# A minibinder for a DUF960 domain-containing protein

The target is a DUF960 domain-containing protein from Bacillota.

Target sequence: MFEKSKGRYLTRGVDAEIPIELQVLMWQAVDQMPEPKDYLQVFRLSKESGLQIIHHTSEQPQFEMTYIAEAEKPVTAKVYIIDDGEHCTMLLAEEY

Starting binder: QKSLSELLQEFVDAMKNGESEEVISEALKNVIYFTRSELKKDKKKAKEFYTQLEKFFDKHAKVFEKNPQYMINFGFLILFLARQ

Structure prediction before any mutation:
Amino acid sequence: MFEKSKGRYLTRGVDAEIPIELQVLMWQAVDQMPEPKDYLQVFRLSKESGLQIIHHTSEQPQFEMTYIAEAEKPVTAKVYIIDDGEHCTMLLAEEY
Amino acid sequence: QKSLSELLQEFVDAMKNGESEEVISEALKNVIYFTRSELKKDKKKAKEFYTQLEKFFDKHAKVFEKNPQYMINFGFLILFLARQ
């Protein structure tokens, strides 16, 4: 799952709404996960006291990790990273 | 009133002890909030804190190597301090 040899894509919604540093973080978060990895990776981006919170989960197997970052303008969003067998795609949950 | 050194020790101990993600992340959050609070009082402390965190990372490199997800988190704090 999520082999670097696969093409990695993002949607227009992600491109428009998610800062590139968070995009890089979310790809790195998937890459740092131990095998095996769920095909669906869920990221909840939220704000806490001026900090960017990134809550990463998956179900099969269960995985949970929280990233805390300094950000000038934290964003609120729900983002998916999906491996469909041929390609890996980052998309907003509302785009799924 | 814990010092930065004490908060960093709690963070590394939580990782070494295999504490839950919730406990380790809370310990890291306490380090982040401490550095922010101190920088609001005196921005010149950023270089001192950067040096302390860099030395802490080097000292505990094996702990971070076994916990790469927390290495990413800690790296963001180091970068933040370097930009001050």

Every structure and every effect on binding described here is a computed estimate, presumably reasonable but not measured.

## The target's helix at Q32

The first candidate is Y33L/P68W. In the starting binder, which serves as the baseline, Y33 on helix 2 rests against target S49 and L51, while P68 on helix 4 only grazes target Q32. The pair is predicted to match the baseline. L33 keeps only the contact with target L51, and W68 spreads over target Q32, M33, P34 and F63. The two substitutions may offset each other, or neither may matter much, and neither is kept.

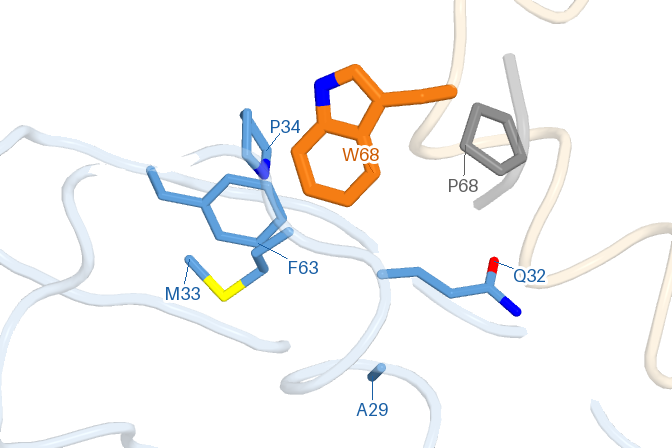
P68W beside target Q32, M33, P34 and F63, with the old side chain gray, the new one orange and the target's residues blue. In every panel, a dashed line is a polar contact in that particular model; some don't hold up in repeat predictions, and the text doesn't count them.

P68S alone replaces the same proline, at the fringe of target Q32, with a small polar residue. Predicted binding holds steady. The serine forms a hydrogen bond with target Q32, but such a bond at an interface's edge probably gains little over bonds to water. Proline stays.

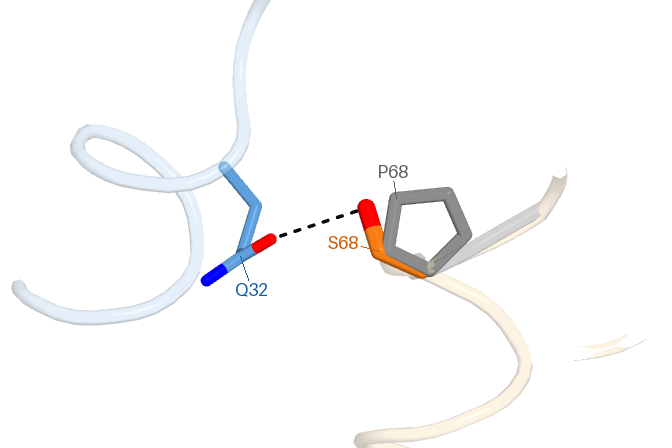
P68S beside target Q32.

## The target's strand from M65 to I68

P68S/N73W adds a second substitution on helix 4, where N73 hydrogen-bonds to the backbone of target T66 and I68 and lies against Y67. This binder is expected to bind more weakly than the baseline. It cannot be placed reliably on the target, so its contacts are unknown. Since P68S alone is neutral, the likely cause is the tryptophan, which may be too bulky so near the strand.

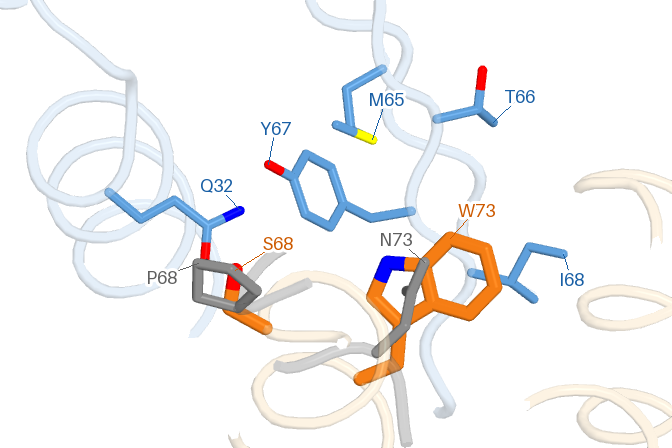
P68S/N73W with target Q32, M65, T66, Y67 and I68.

E21D/K29Q alters helix 2. Binder E21 touches target M65 and hydrogen-bonds to the side chain and backbone of T66, close to the like-charged E64. Binder K29 forms a salt bridge with target E48 and leans on I68. In the prediction, this candidate underperforms the baseline. Again no reliable bound arrangement emerges. A shorter acid may fail to reach the strand, and glutamine cannot form a salt bridge, but the two effects cannot be separated.

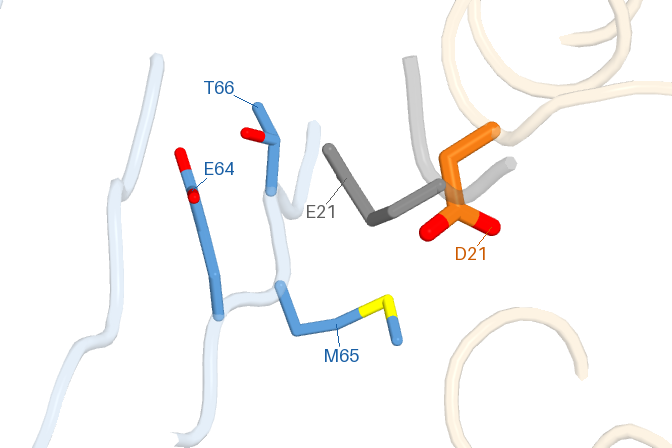
E21D with target E64, M65 and T66.

N73S shortens the asparagine that bonds to the backbone of target T66 and I68. Predicted binding rises sharply, and this candidate becomes the baseline. Serine keeps the bond to target I68, while binder Q69 now bonds to the backbone of target T66. On helix 2, K29 gains contact with target L51, and I32 with target E70. A smaller hydrogen-bonding side chain plausibly lets both helices settle more comfortably against the target.

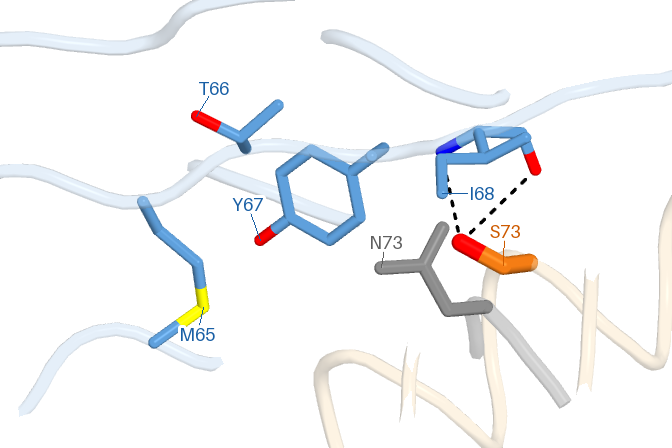
N73S along target M65, T66, Y67 and I68.

Q69R puts a long, charged side chain on helix 4, where glutamine touches target M65 and Y67 and bonds to the backbone of T66. This binder is predicted to bind far more weakly than the baseline. Arginine preserves the backbone bond but leaves target Y67, and binder K29 and I32 both lose target L51. Accommodating it may disturb the seating of helix 2.

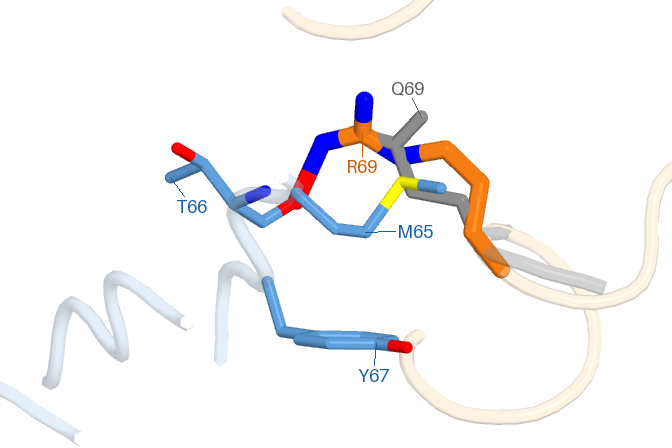
Q69R with target M65, T66 and Y67.

Q69H/I72V changes the same glutamine together with its helix 4 neighbour I72, which nestles among target L25, Q28, Q32 and Y67. As modelled, the pair underperforms the baseline by a wide margin. Histidine touches target M65 and Y67 without the backbone bond, and valine no longer reaches target L25 or Q28. Poorer fit on the strand, thinner packing on the target's helix, or both could be responsible.

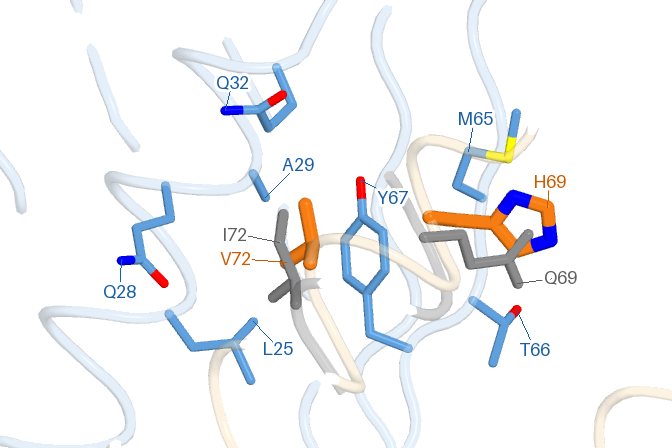
Q69H/I72V among target L25, Q28, Q32, M65, T66 and Y67.

## Across the target's helix and strands

G75Q/F76S lies farther along helix 4. G75 has no lasting contact with the target, and F76 rests on target E21 and L25. Computed binding rises, and both substitutions enter the baseline. Q75 only brushes target L25 and Q28, while S76 touches target L25 and A69 and bonds to the backbone of E70. That bond may help, as may replacing a glycine with a better helix former, but neither substitution is tested alone.

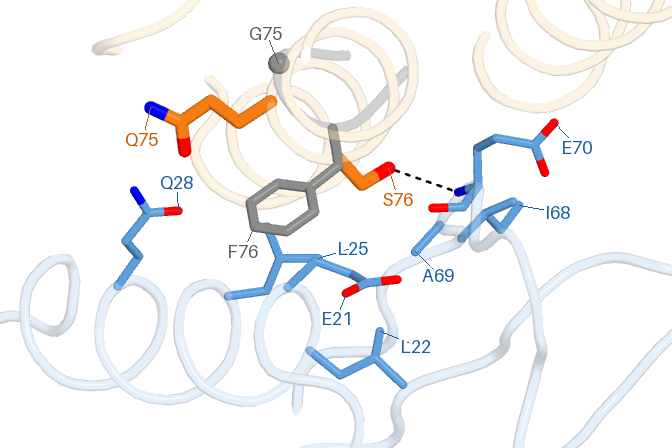
G75Q/F76S near target E21, L25, Q28, A69 and E70.

S73W places a large ring where the binder's serine bonds to the backbone of target I68. The candidate is expected to bind much more weakly than the baseline. Tryptophan lies against target I68 and E70 and hydrogen-bonds to E70, but the backbone bond to I68 disappears, as does the one from binder Q69 to target T66. Taken together, the variants at position 73 suggest that close approach to the strand calls for a small side chain.

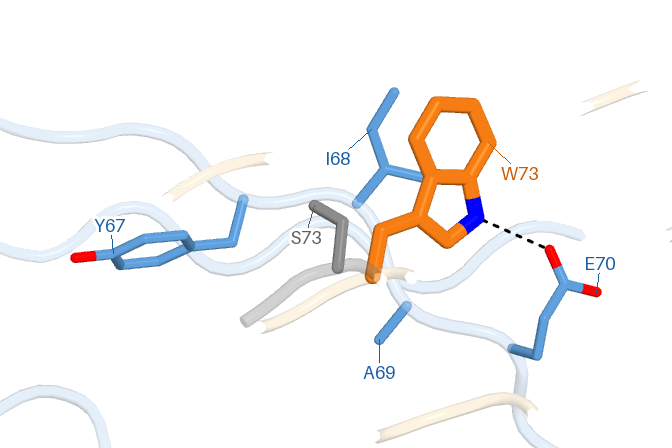
S73W with target Y67, I68, A69 and E70.

K29L/L79A affects both contacting helices: K29 on helix 2 touches target L51, and L79 on helix 4 covers target V24 and L25. The pair is predicted to underperform the baseline. L29 meets target I68 instead, and A79 makes no lasting contact. Lost hydrophobic cover on the target's helix is one plausible cost, and removing a positive charge near target E48 is another.

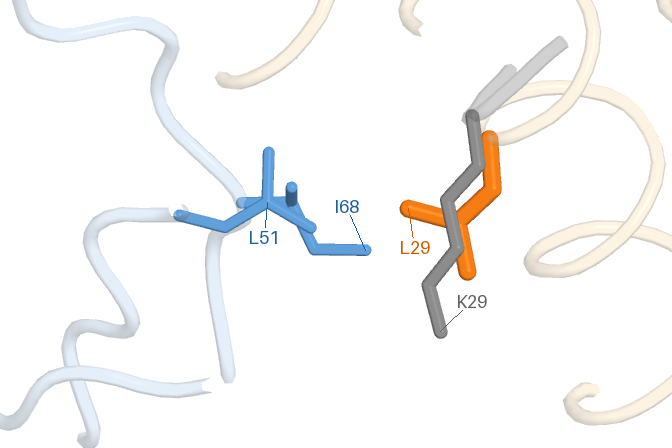
K29L beside target L51 and I68.

L28R introduces a charge on helix 2, where leucine only skims target I68. Modelled binding drops steeply. Arginine bonds to the backbone of target T66, and the binder shifts, taking its K29 off target L51 and its I32 off both L51 and E70. The new bond seems to come at the expense of the helix's existing fit.

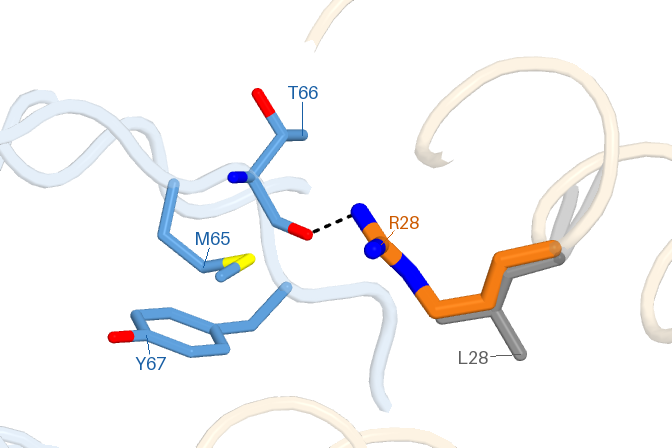
L28R near target M65, T66 and Y67, with the old binder laid onto the new pose.

Q69L offers a hydrophobic replacement for the helix 4 glutamine, which in this baseline touches target M65 and bonds to the backbone of T66. This binder is predicted to bind more weakly than the baseline. Leucine reaches target A29, Q32, F63, M65 and Y67, but its side chain cannot hydrogen-bond, and helix 2 rearranges its contacts. Because arginine keeps the bond and still fares poorly, glutamine's advantage probably involves shape as well as polarity.

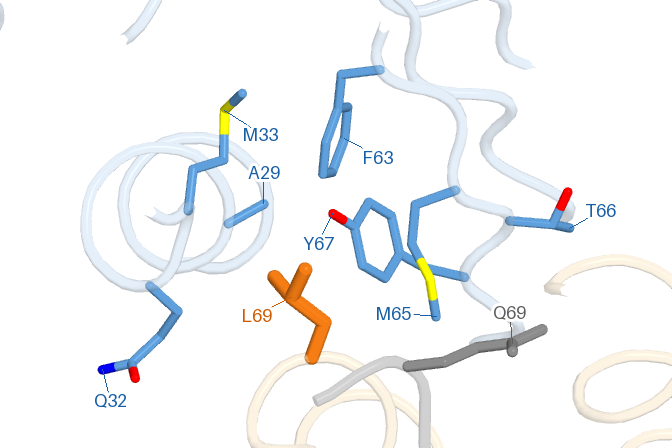
Q69L among target A29, Q32, F63, M65 and Y67.

S76H restores a ring on helix 4, where serine touches target L25 and A69 and bonds to the backbone of E70. In the prediction it matches the baseline, and serine stays. Histidine retains these interactions and also reaches target E21. Small size therefore appears unnecessary here, and the backbone bond, which phenylalanine's side chain cannot make, may matter more.

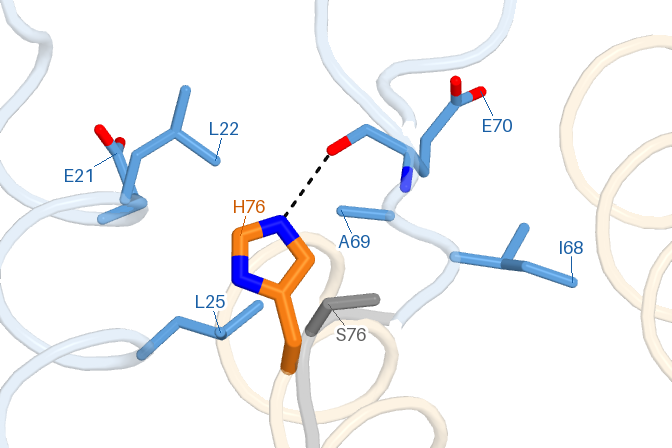
S76H with target E21, L25, A69 and E70.

## Target L51 and the neighbouring loops

I32Y enlarges the helix 2 residue that sits against target L51 and E70. Predicted binding falls sharply. Tyrosine keeps both contacts, adds target I68 and A69, and bonds to the backbone of I68. Meanwhile binder K29, Q69 and M71 lose interactions with target L51, T66 and Q32, respectively. The ring may act as a wedge, gaining local contact while unsettling the wider interface.

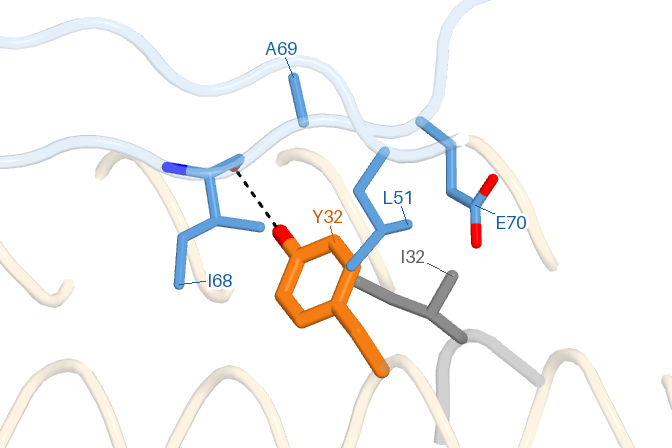
I32Y among target L51, I68, A69 and E70.

R36Y, a turn farther along helix 2, replaces an arginine that forms a salt bridge with target E70 and bonds to the backbone of G50. The candidate is expected to bind far more weakly than the baseline. Tyrosine bonds to target S49 and the backbone of E48 and rests on L51, but no longer engages E70. These neutral contacts apparently cannot replace a charged link between the target's loops.

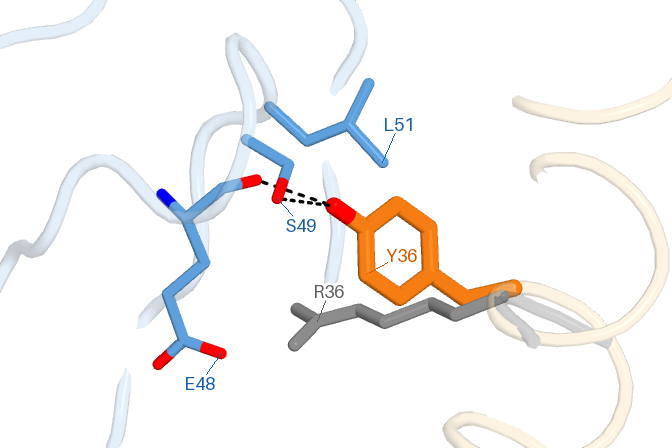
R36Y near target E48, S49 and L51, with the old binder laid onto the new pose.

## The flanks around target Q32 and E48

M71K puts a charge on helix 4, where methionine lies against target Q32. It is predicted to outperform the baseline and is carried forward. Lysine hardly meets target Q32, while binder S73 gains packing against target I68, and binder Q69 trades its bond to target T66 for contact with Y67. Lysine may suit a partly exposed site, but the contacts do not clearly explain the gain.

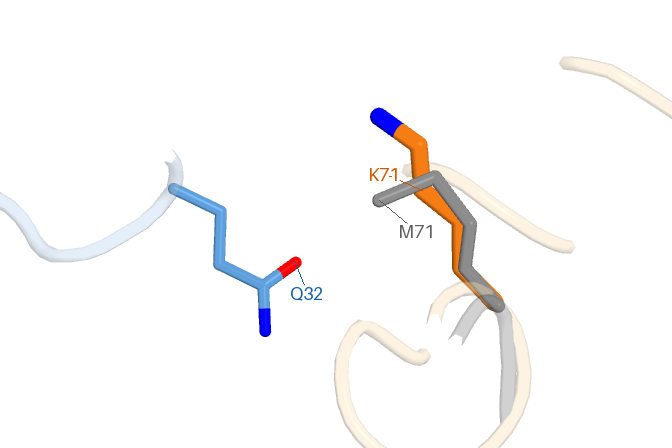
M71K beside target Q32.

K29R exchanges one positive residue for another on helix 2, where lysine now pairs with target E48 and lies across L51 and I68. Computed binding holds steady, and lysine is retained. Arginine makes the same contacts, which suggests that either long side chain with a positive tip can serve.

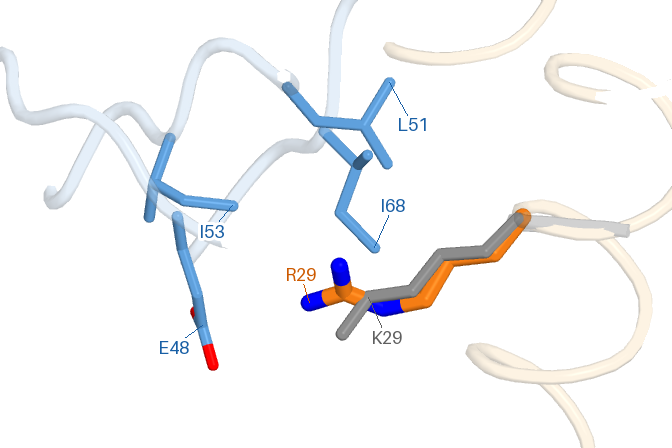
K29R with target E48, L51, I53 and I68.

S25D/I72L changes a helix 2 serine that grazes target I68 and the helix 4 isoleucine lodged among target L25, Q28, Q32 and Y67. This binder is predicted to bind about as strongly as the baseline, and is not adopted. D25 rests on target I68, while L72 exchanges target L25 for A29. Leucine plausibly fills much the same space, although compensation between the substitutions remains possible.

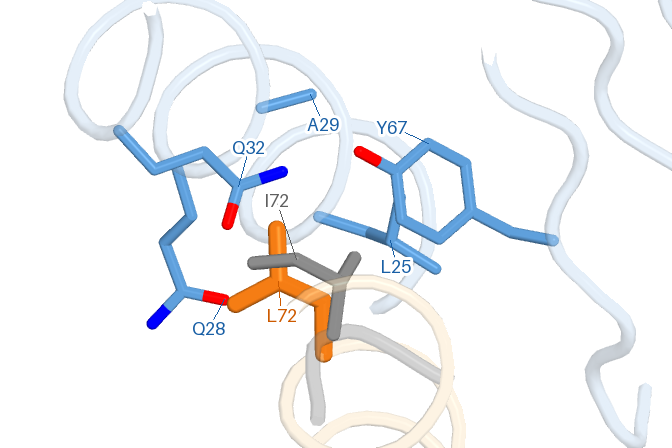
I72L among target L25, Q28, A29, Q32 and Y67.

## The interface as a whole

The best design carries M71K/N73S/G75Q/F76S, all on helix 4. It is predicted to bind far better than the starting binder, and its interface is modelled with confidence.

Final binder: QKSLSELLQEFVDAMKNGESEEVISEALKNVIYFTRSELKKDKKKAKEFYTQLEKFFDKHAKVFEKNPQYKISFQSLILFLARQ

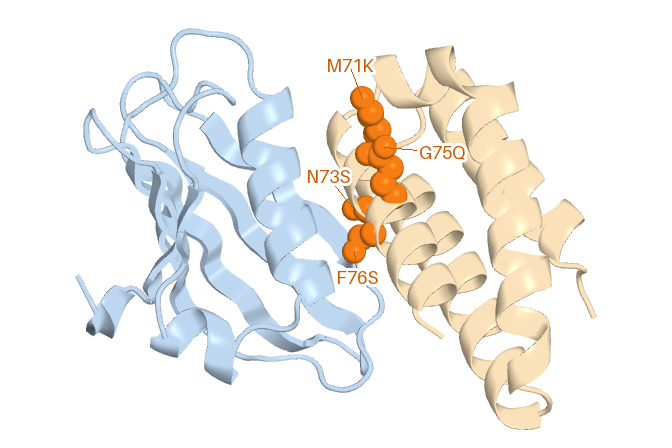
The final complex, with the target pale blue, the binder pale orange and the side chains that differ from the start as orange spheres.

Along the target's strand, the predictions favor a close fit to the backbone. The clearest preference is for a small hydrogen-bonding residue, serine, at binder position 73 opposite target I68. Glutamine is favored at binder position 69, even though its bond to target T66 is dispensable. Toward the target's helix, the favored designs have isoleucine or leucine at 72, lysine at 71, and serine or histidine at 76 alongside Q75. Support for binder L79 comes only from a paired substitution. In the final model, binder L77 and F80 also cover the target's loop at E70, and binder R83 forms a salt bridge with target E21, though these positions are untested.

On helix 2, the predictions favor a compact hydrophobic residue at 32 against target L51, arginine at 36 to pair with target E70, and lysine or arginine at 29 near target E48. They disfavor tryptophan at binder position 73, tyrosine at 32 or 36, arginine at 28 or 69, and leucine at 69. Each of these makes new contacts of its own while costing others, so a substitution is best judged by how well both helices remain seated.